# Designing a nanobody against AroM

The target was the AroM protein from Bacillales.

Target sequence: MRHSKIAIVTIGQAPRKDMAEDIQQLREAGLQVQEVGVLDLLSPSEIATLAPSSVDTDILVTLLTNGQQVKLSKQKLMPYIQTCISNLHEFTWVLLMCTGDFTNKLPFKNLLLPDRMMINLVKGLQTELVLGLIGPEPDQQTTVAEKWQKAQFAVSFSASSPYHFNAQDLLTKAQQLEDHGADLLILDCMGYSTTMKNTIKDKLNIPIIVPREAVFTILKAIC

Starting nanobody, numbered sequentially rather than by an antibody scheme: QVQLQESGGGLVQPGGSLRLSCSASGSGFVITIMGWYRQALGKQRELVANIYRGGRTEYIDSVKGRFTISRDNAKNMVYLQMNSLKPEDTAVYFCNAEALHRLRVGPPSEYWGQGTQVTVSS

Predicted starting complex, target first:
């Protein structure tokens, strides 16, 4: 029987120190895990060229190894993502550590997409839920909301970055979404942790999905 | 725009029951919260009960165990079953809704019905 070899691809730089404990738990469950960063071979000046321009509407947020949060244009980043993943064909699974919408843009047979996984998970719960979405930055609102609206969900959005974590800010934003009708809260970035959820969950009356927690649970179950 | 129409109010003796209904009509929105507010003579309007699209409910303490809110999302209807009515439940009852635009991102909009009178008196 072949052991599962997992490549975890961050759209920023590897290793992700903020995910180290979660990744170690995958290894302790028997998975062979390698971290790869899309930006690992780029200089700071080359990374700066990937920043969104005024015409870029699809913005991704990630973390560099120096602890800096950065905004990237998805369009400019796409060739680097494609090249990175194309070199990983020997892995059982390649997990792209991003909840961005890559539907029909990354045609790799061994690719796991958290966005696709989360949308189908939520569809499996109920079809009439109102979703409260929290993402890293306010300027992601339109793109994040639209991917869930295409899946036929009514949504509202607030921003509270996992890379500049503030538990009170997260709680305030979550309570506002709940107060305006959210049935389910989704912390829509792979940077949010179960620990962050636990700082707020007891003060809310709705369940909370953390995509990293859900995806890693699925990996342990299927591998 | 969402339009709300209440029905089912009236006069009832203490200990009696009434069922209020509210229909919502309009296009381009998803109704996220439906609920009932009441305003007694000389008092401020107060929440009675809310029901969320996913089924979660909220009640003020004075009606818990006596009132039941329910919702039919397919018909955009909300109902308030009021049992064990007391004179202090006498008020104008207003249907309320919050809604999100189906295609645009933005804050929810709030809508009100015109109200229906409930009178509890011997």
């Amino acid at each position: 029987m072949r052991h599962s070899k997992i490549a975890i691809v961050t759209i920023g730089q590897a290793p992700r120190k903020d995910m180290a404990e979660d990744i170690q738990q995958l290894r302790e469950a028997g998975l062979q895990v390698q971290e790869v960063g899309v930006l690992d071979l780029l200089s700071p000046s080359e990374i700066a060229t990937l920043a969104p321009s005024s015409v870029d509407t699809d913005i991704l947020v990630t973390l560099l190894t120096n602890g800096q949060q950065v905004k990237l244009s998805k369009q400019k980043l796409m060739p680097y993502i494609q090249t990175c993943i194309s070199n990983l064909h020997e892995f059982t699974w390649v997990l792209l550590m991003c909840t961005g919408d890559f539907t029909n843009k990354l045609p790799f047979k061994n690719l796991l997409l958290p966005d696709r996984m989360m949308i189908n998970l939520v569809k499996g719960l109920q079809t009439e839920l109102v979703l409260g979405l929290i993402g890293p930055e306010p300027d992601q609102q339109t793109t994040v909301a639209e991917k869930w609206q295409k899946a036929q969900f009514a949504v509202s959005f607030s921003a509270s970055s996992p890379y500049h974590f503030n538990a009170q800010d997260l709680l305030t934003k979550a309570q506002q979404l709940e107060d305006h009708g959210a049935d389910l809260l989704i912390l829509d970035c792979m940077g949010y942790s179960t620990t962050m959820k636990n700082t707020i969950k007891d003060k809310l009356n709705i369940p909370i999905i953390v995509p990293r927690e859900a995806v890693f649970t699925i990996l342990k179950a299927i591998c | 725009q969402v339009q709300l129409q209440e029905s089912g109010g009236g006069l009832v003796q203490p200990g009696g029951s009434l069922r209020l209904s509210c229909s919502a009509s309009g296009s381009g929105f998803v109704i996220t919260i439906m609920g009932w507010y009441r305003q007694a003579l000389g008092k401020q309007r107060e929440l009675v009960a809310n029901i969320y699209r996913g089924g979660r409910t909220e009640y003020i303490d004075s009606v818990k165990g006596r009132f039941t809110i329910s919702r039919d999302n397919a018909k955009n209807m909300v109902y308030l079953q009021m049992n064990s009515l007391k004179p202090e439940d006498t008020a104008v009852y207003f249907c309320n809704a919050e809604a999100l635009h189906r295609l645009r991102v933005g804050p929810p909009s709030e809508y009100w019905g015109q109200g229906t009178q409930v009178t509890v008196s011997s």

All structures and binding outcomes described here were computed predictions, and none came from an experiment.

## Round 1

The edits were I33L, Y52V and P108K. In the starting nanobody, the first baseline, I33 lay against target H180 and G181, Y52 against G181, and P108 against H180.

For these edits, the model expected binding to fall sharply. It could not place the variant with confidence, leaving no contacts to explain the loss. The baseline stood.

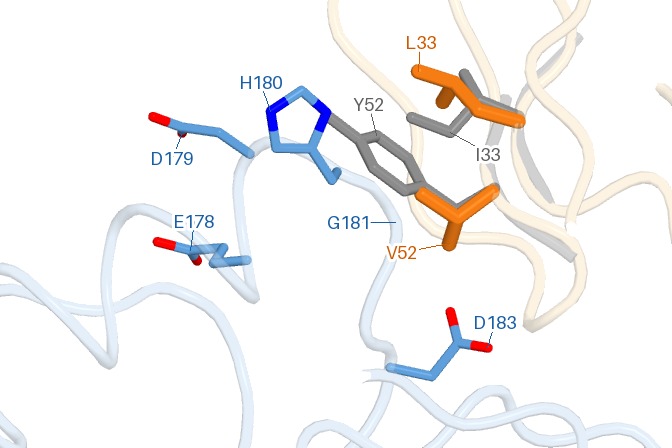
Y52V and I33L overlaid on the earlier pose near target H180 and G181, with old side chains gray, new ones orange and target residues blue. Here and below, any dashes link polar atoms that lie close in one sampled model; only those that persist from model to model count as bonds in the text.

## Round 2

Binder T32 rested on target V130 and Y52 on G181, while R104 grazed Q149 and E58 had no steady partner. Consider T32A, Y52K, E58K and R104E, which together improved predicted binding and became the baseline.

A32 and K52 touched the target only lightly, and positions 58 and 104 gained no contacts. The backbone of binder R102 gained a hydrogen bond to target Q149, while binder E98 lost one to H180. This exchange did not clearly explain the improvement.

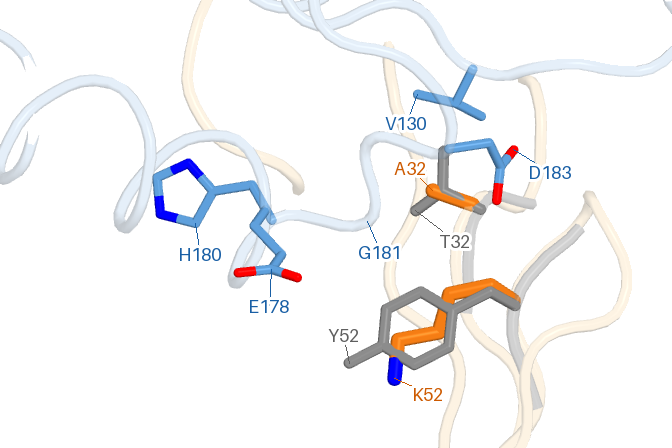
T32A and Y52K near target V130, G181 and D183.

## Round 3

Next came R53L, G54T, L100I and P107T. Binder R53 had packed against target E128 and V130, and L100 against V130 and A154. The G54 backbone hydrogen-bonded to target D183, and P107 brushed H180.

Given these edits, the model expected diminished binding, and they were dropped. I100 made only light contact, L53 lost target V130, and binder R56 left A182 and I206. Looser hydrophobic packing may have outweighed new hydrogen bonds from binder K52.

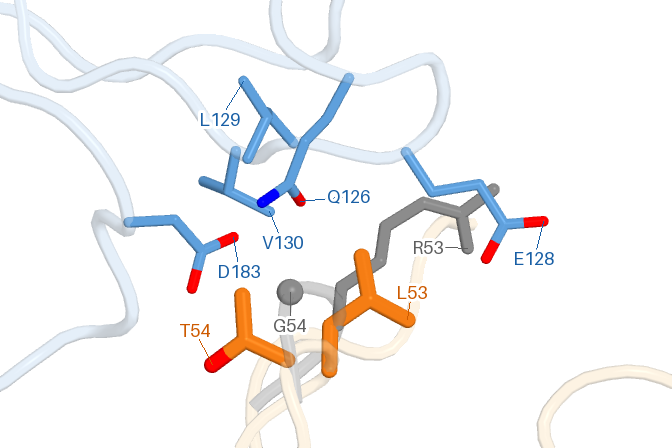
R53L and G54T near target E128, V130 and D183.

## Round 4

G54E, L103H and P107L changed the glycine bonded to target D183 and the residues grazing Q149 and H180, respectively.

For this set, binding was predicted to drop steeply, so the baseline stayed. L107 packed against target Q176 and H180, but position 54 lost its hydrogen bond and binder R56 again left A182 and I206. Placing a glutamate beside the acidic D183 may also have been costly.

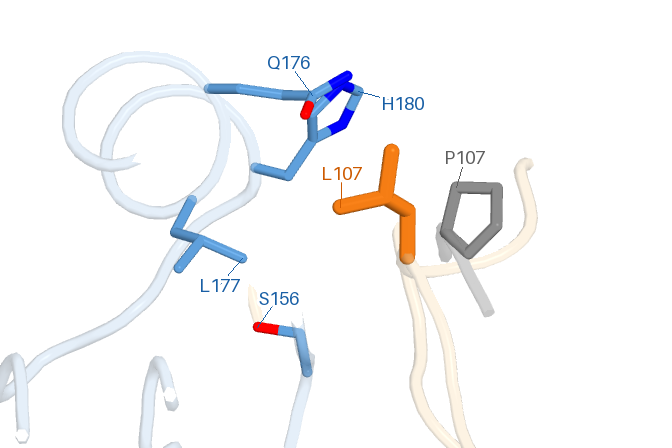
P107L near target Q176 and H180.

## Round 5

Binder I33 sat on target G181, G54 bonded to D183, P107 skimmed H180, and G106 had no stable contact. Consider I33W, G54N, G106N and P107K, which greatly worsened modelled binding and were discarded.

No reliable arrangement of the complex emerged. Tryptophan may have been too bulky beside target G181, but its effect could not be separated from the others.

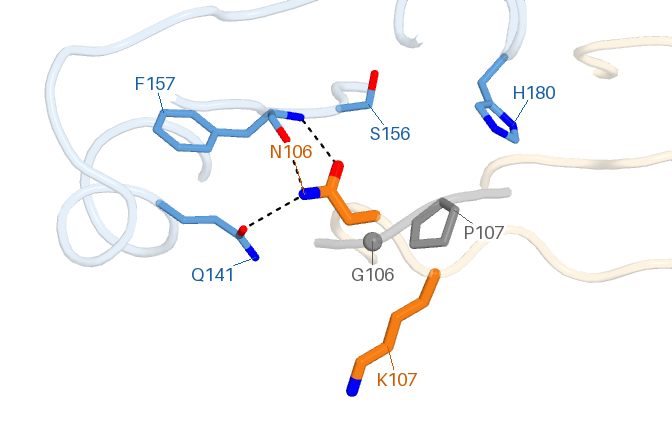
G106N and P107K near target S156, F157 and H180.

## Round 6

This round combined K52P, T57A, L100Y and E110D. Binder K52 had lightly touched target G181 and D183, and L100 had covered V130 and A154. T57 and E110 lacked steady partners.

Given this combination, the model expected much weaker binding, and the baseline remained. The variant had no dependable placement. Proline restricts the backbone and might have distorted the CDR2 loop, though no edit was isolated.

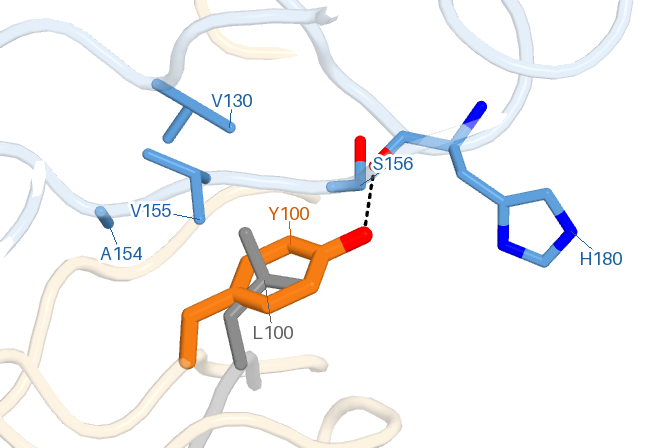
L100Y near target V130, A154 and H180.

## Round 7

L100Y was then made alone, replacing the CDR3 leucine that lay on target V130 and A154.

For L100Y, the model expected binding to rise, and the edit joined the baseline. Tyrosine kept both contacts, extended along the target strand to V155 and S156, and hydrogen-bonded to the H180 backbone. Binder K52 gained a bond to the target E178 backbone, although G54 and R56 lost their bonds to D183 and A182.

A broad ring with a polar tip probably suited this site by covering the strand while reaching a backbone partner. The loss in round 6 thus seemed to depend on the accompanying edits.

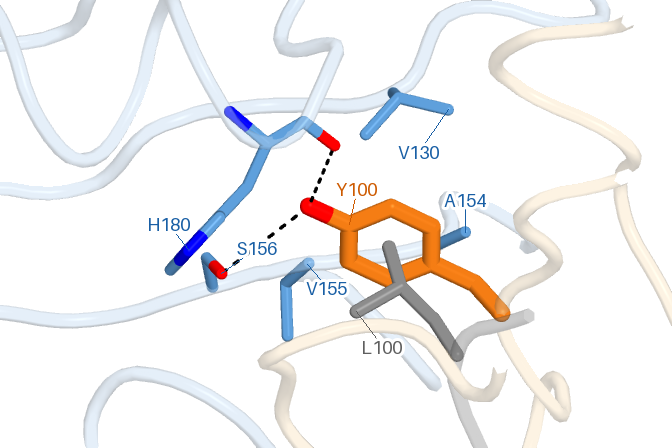
L100Y beside target V130, A154, V155, S156 and H180.

## Round 8

Binder V30 now packed against target V130 and A154, G54 grazed D183, and G106 shared a backbone-to-backbone hydrogen bond with V155. Consider V30A, G54A and G106R, which were predicted to weaken binding severely and were not kept.

A30 scarcely reached its partners, R106 had no steady contact, and binder Y100 lost target A154. Reduced packing and the missing backbone bond were both plausible causes.

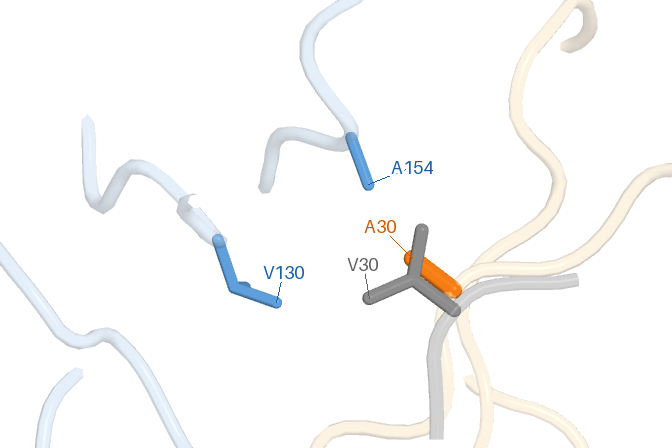
V30A near target V130 and A154.

## Round 9

The edits were G54N, R56H and E110D. Binder G54 lightly touched target D183, R56 formed a salt bridge with E178 and leaned on N205, and E110 had no regular partner.

Given these edits, the model expected improved binding, and all three entered the baseline. N54 only brushed target N205 and I206, H56 grazed N205 without the salt bridge, and D110 remained unengaged. These contacts did not account for the gain, but position 54 evidently did not require glycine.

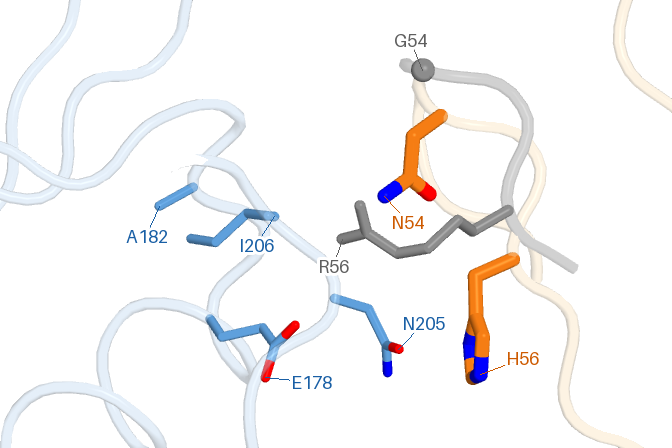
R56H and G54N near target E178, N205 and I206.

## Round 10

V30M, A32L, L103N and P108S followed. In CDR1, V30 contacted target E128, V130 and A154, and A32 sat on G181. In CDR3, L103 skimmed target Q149 and P108 rested on H180.

For this group, the model expected a large fall in binding, and the baseline was retained. With no trustworthy pose, crowding by the larger CDR1 side chains was only a possible explanation.

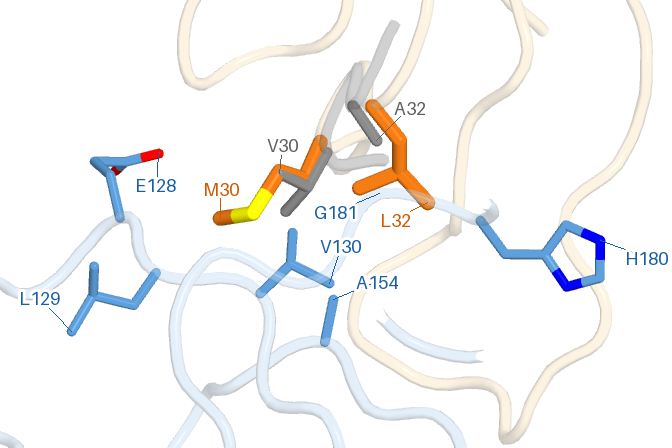
V30M and A32L near target V130, A154 and G181.

## Round 11

Binder R102 formed a salt bridge with target E128 and hydrogen bonds with Q149 and Q152. V105 packed against helix residues Q141 and A145 and strand residues V155 and S156 of the target, while G106 bonded to V155. Consider R102V, V105G and G106L, which made predicted binding far worse and were set aside.

The model could not settle on a binding geometry. Removing a charge, a packing side chain and a flexible glycine together probably undermined the fit of CDR3.

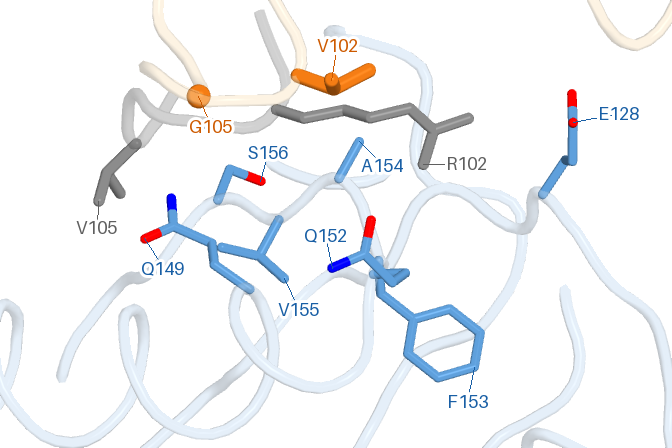
V105G and R102V near target E128, Q149, Q152 and V155.

## Round 12

S109Y changed a CDR3 serine with no steady target contact.

Given S109Y, the model expected essentially unaltered binding, and the baseline kept serine. Binder Y100 gained packing against target H180, but Y109 itself found no partner, which likely explained why its added bulk mattered little.

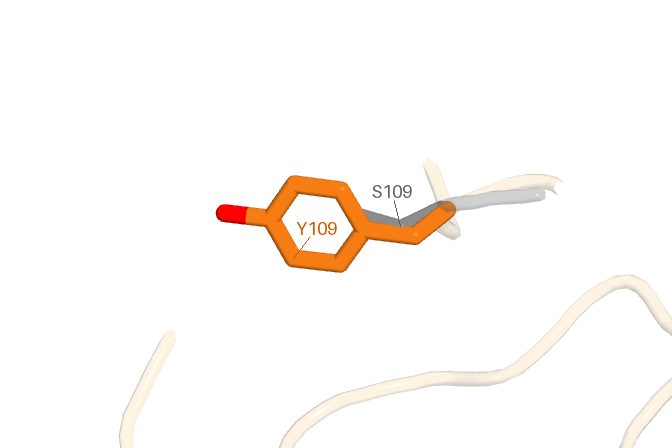
S109Y, with no target residue close enough to be drawn.

## Round 13

The edits were H56T, V105H and G106L. Binder H56 had grazed target N205, V105 had spanned the target's helix and strand, and G106 had bonded to the V155 backbone.

For these edits, the model expected binding to fall steeply, so none was kept. H105 touched only the target helix, at T142 and A145, and neither T56 nor L106 held a contact. Binder R53 also lost its salt bridge with target E128. As in round 8, separation from the strand was a likely contributor.

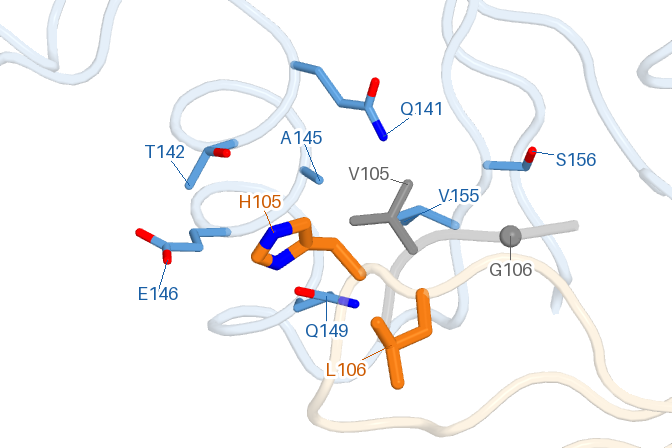
V105H and G106L near target T142, A145 and V155.

## Round 14

Binder Y100 covered target V130, A154, V155 and S156 and bonded to the H180 backbone. Consider Y100S, which greatly reduced predicted binding and was dropped.

S100 merely grazed target A154, and binder V105 lost S156. Serine offered a hydroxyl too, but was presumably too short to cover the strand or reach H180.

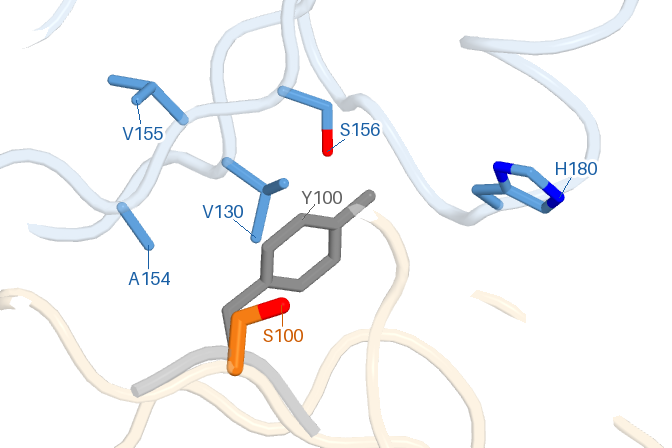
Y100S near target A154, S156 and H180.

## Round 15

Y100L restored the original leucine in place of the tyrosine linking the target strand to H180.

Given Y100L, the model expected diminished binding, and tyrosine stayed. Leucine retained target V130 and A154 but lost V155, S156 and the hydrogen bond. Its loss was smaller than serine's, suggesting that hydrophobic bulk supplied part of the benefit and tyrosine's reach added more.

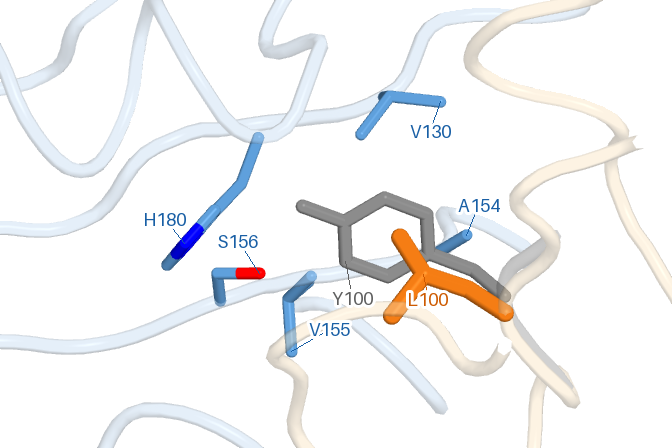
Y100L near target V130, A154 and H180.

## Round 16

The edits were R53S, Y100F and P107G. Binder R53 formed salt bridges with target E128 and D183 and bonded to the E128 backbone. Y100 held the strand and target H180, against which P107 also packed.

For this trio, the model expected binding to fall sharply, and the baseline stood. No credible pose was found. Losing arginine's charge, tyrosine's hydroxyl or proline's rigidity could each have contributed.

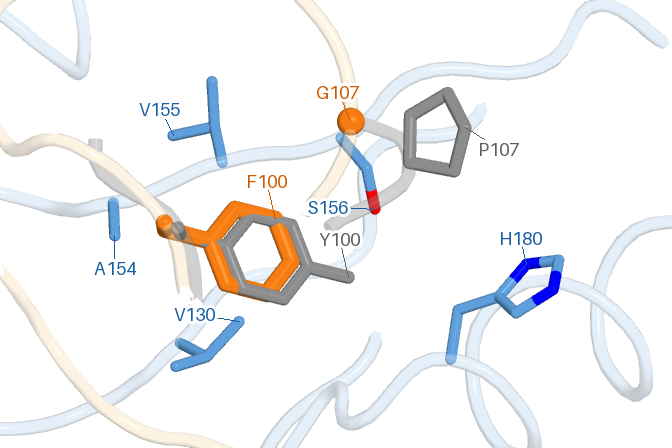
Y100F and P107G near target V155, S156 and H180.

## What the predictions favored

The best design came from round 9 and carried T32A, Y52K, G54N, R56H, E58K, L100Y, R104E and E110D. Its interface was confidently modelled, and its predicted binding was far better than the start's.

Final sequence: QVQLQESGGGLVQPGGSLRLSCSASGSGFVIAIMGWYRQALGKQRELVANIKRNGHTKYIDSVKGRFTISRDNAKNMVYLQMNSLKPEDTAVYFCNAEAYHRLEVGPPSDYWGQGTQVTVSS

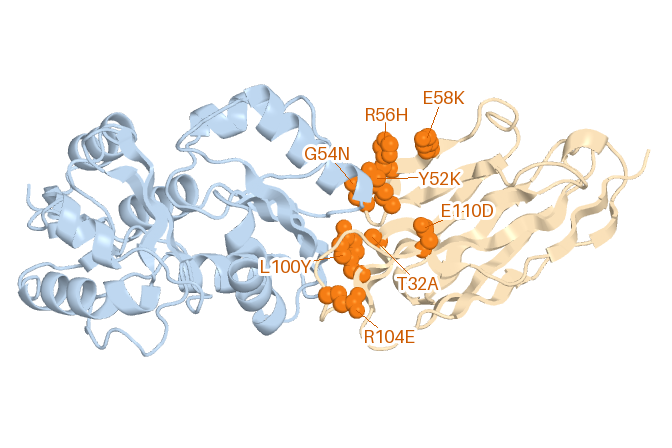
The whole final complex, with the target pale blue, the binder pale orange and side chains differing from the start as orange spheres.

The predictions most clearly favored tyrosine at binder position 100, packing on target V130 and the A154 to S156 strand while bonding to the H180 backbone. Single edits placed leucine below it and serine far below.

Other preferences were less certain because they rested on contacts and grouped edits. Along that strand, the favored binder kept compact hydrophobic side chains at 30 and 105 and a glycine at 106 for backbone pairing. Its R53 and R102 supplied positive charge for target E128, with R53 also reaching D183, and its K52 bonded to the target E178 backbone. Binder A32 and I33 rested on target G181, and prolines 107 and 108 on H180.

The predictions disfavored combinations that replaced binder R53, V105 or G106, resized V30, or put bulkier residues at 32 or 33. Adding a ring at 109, away from the target, brought no predicted benefit.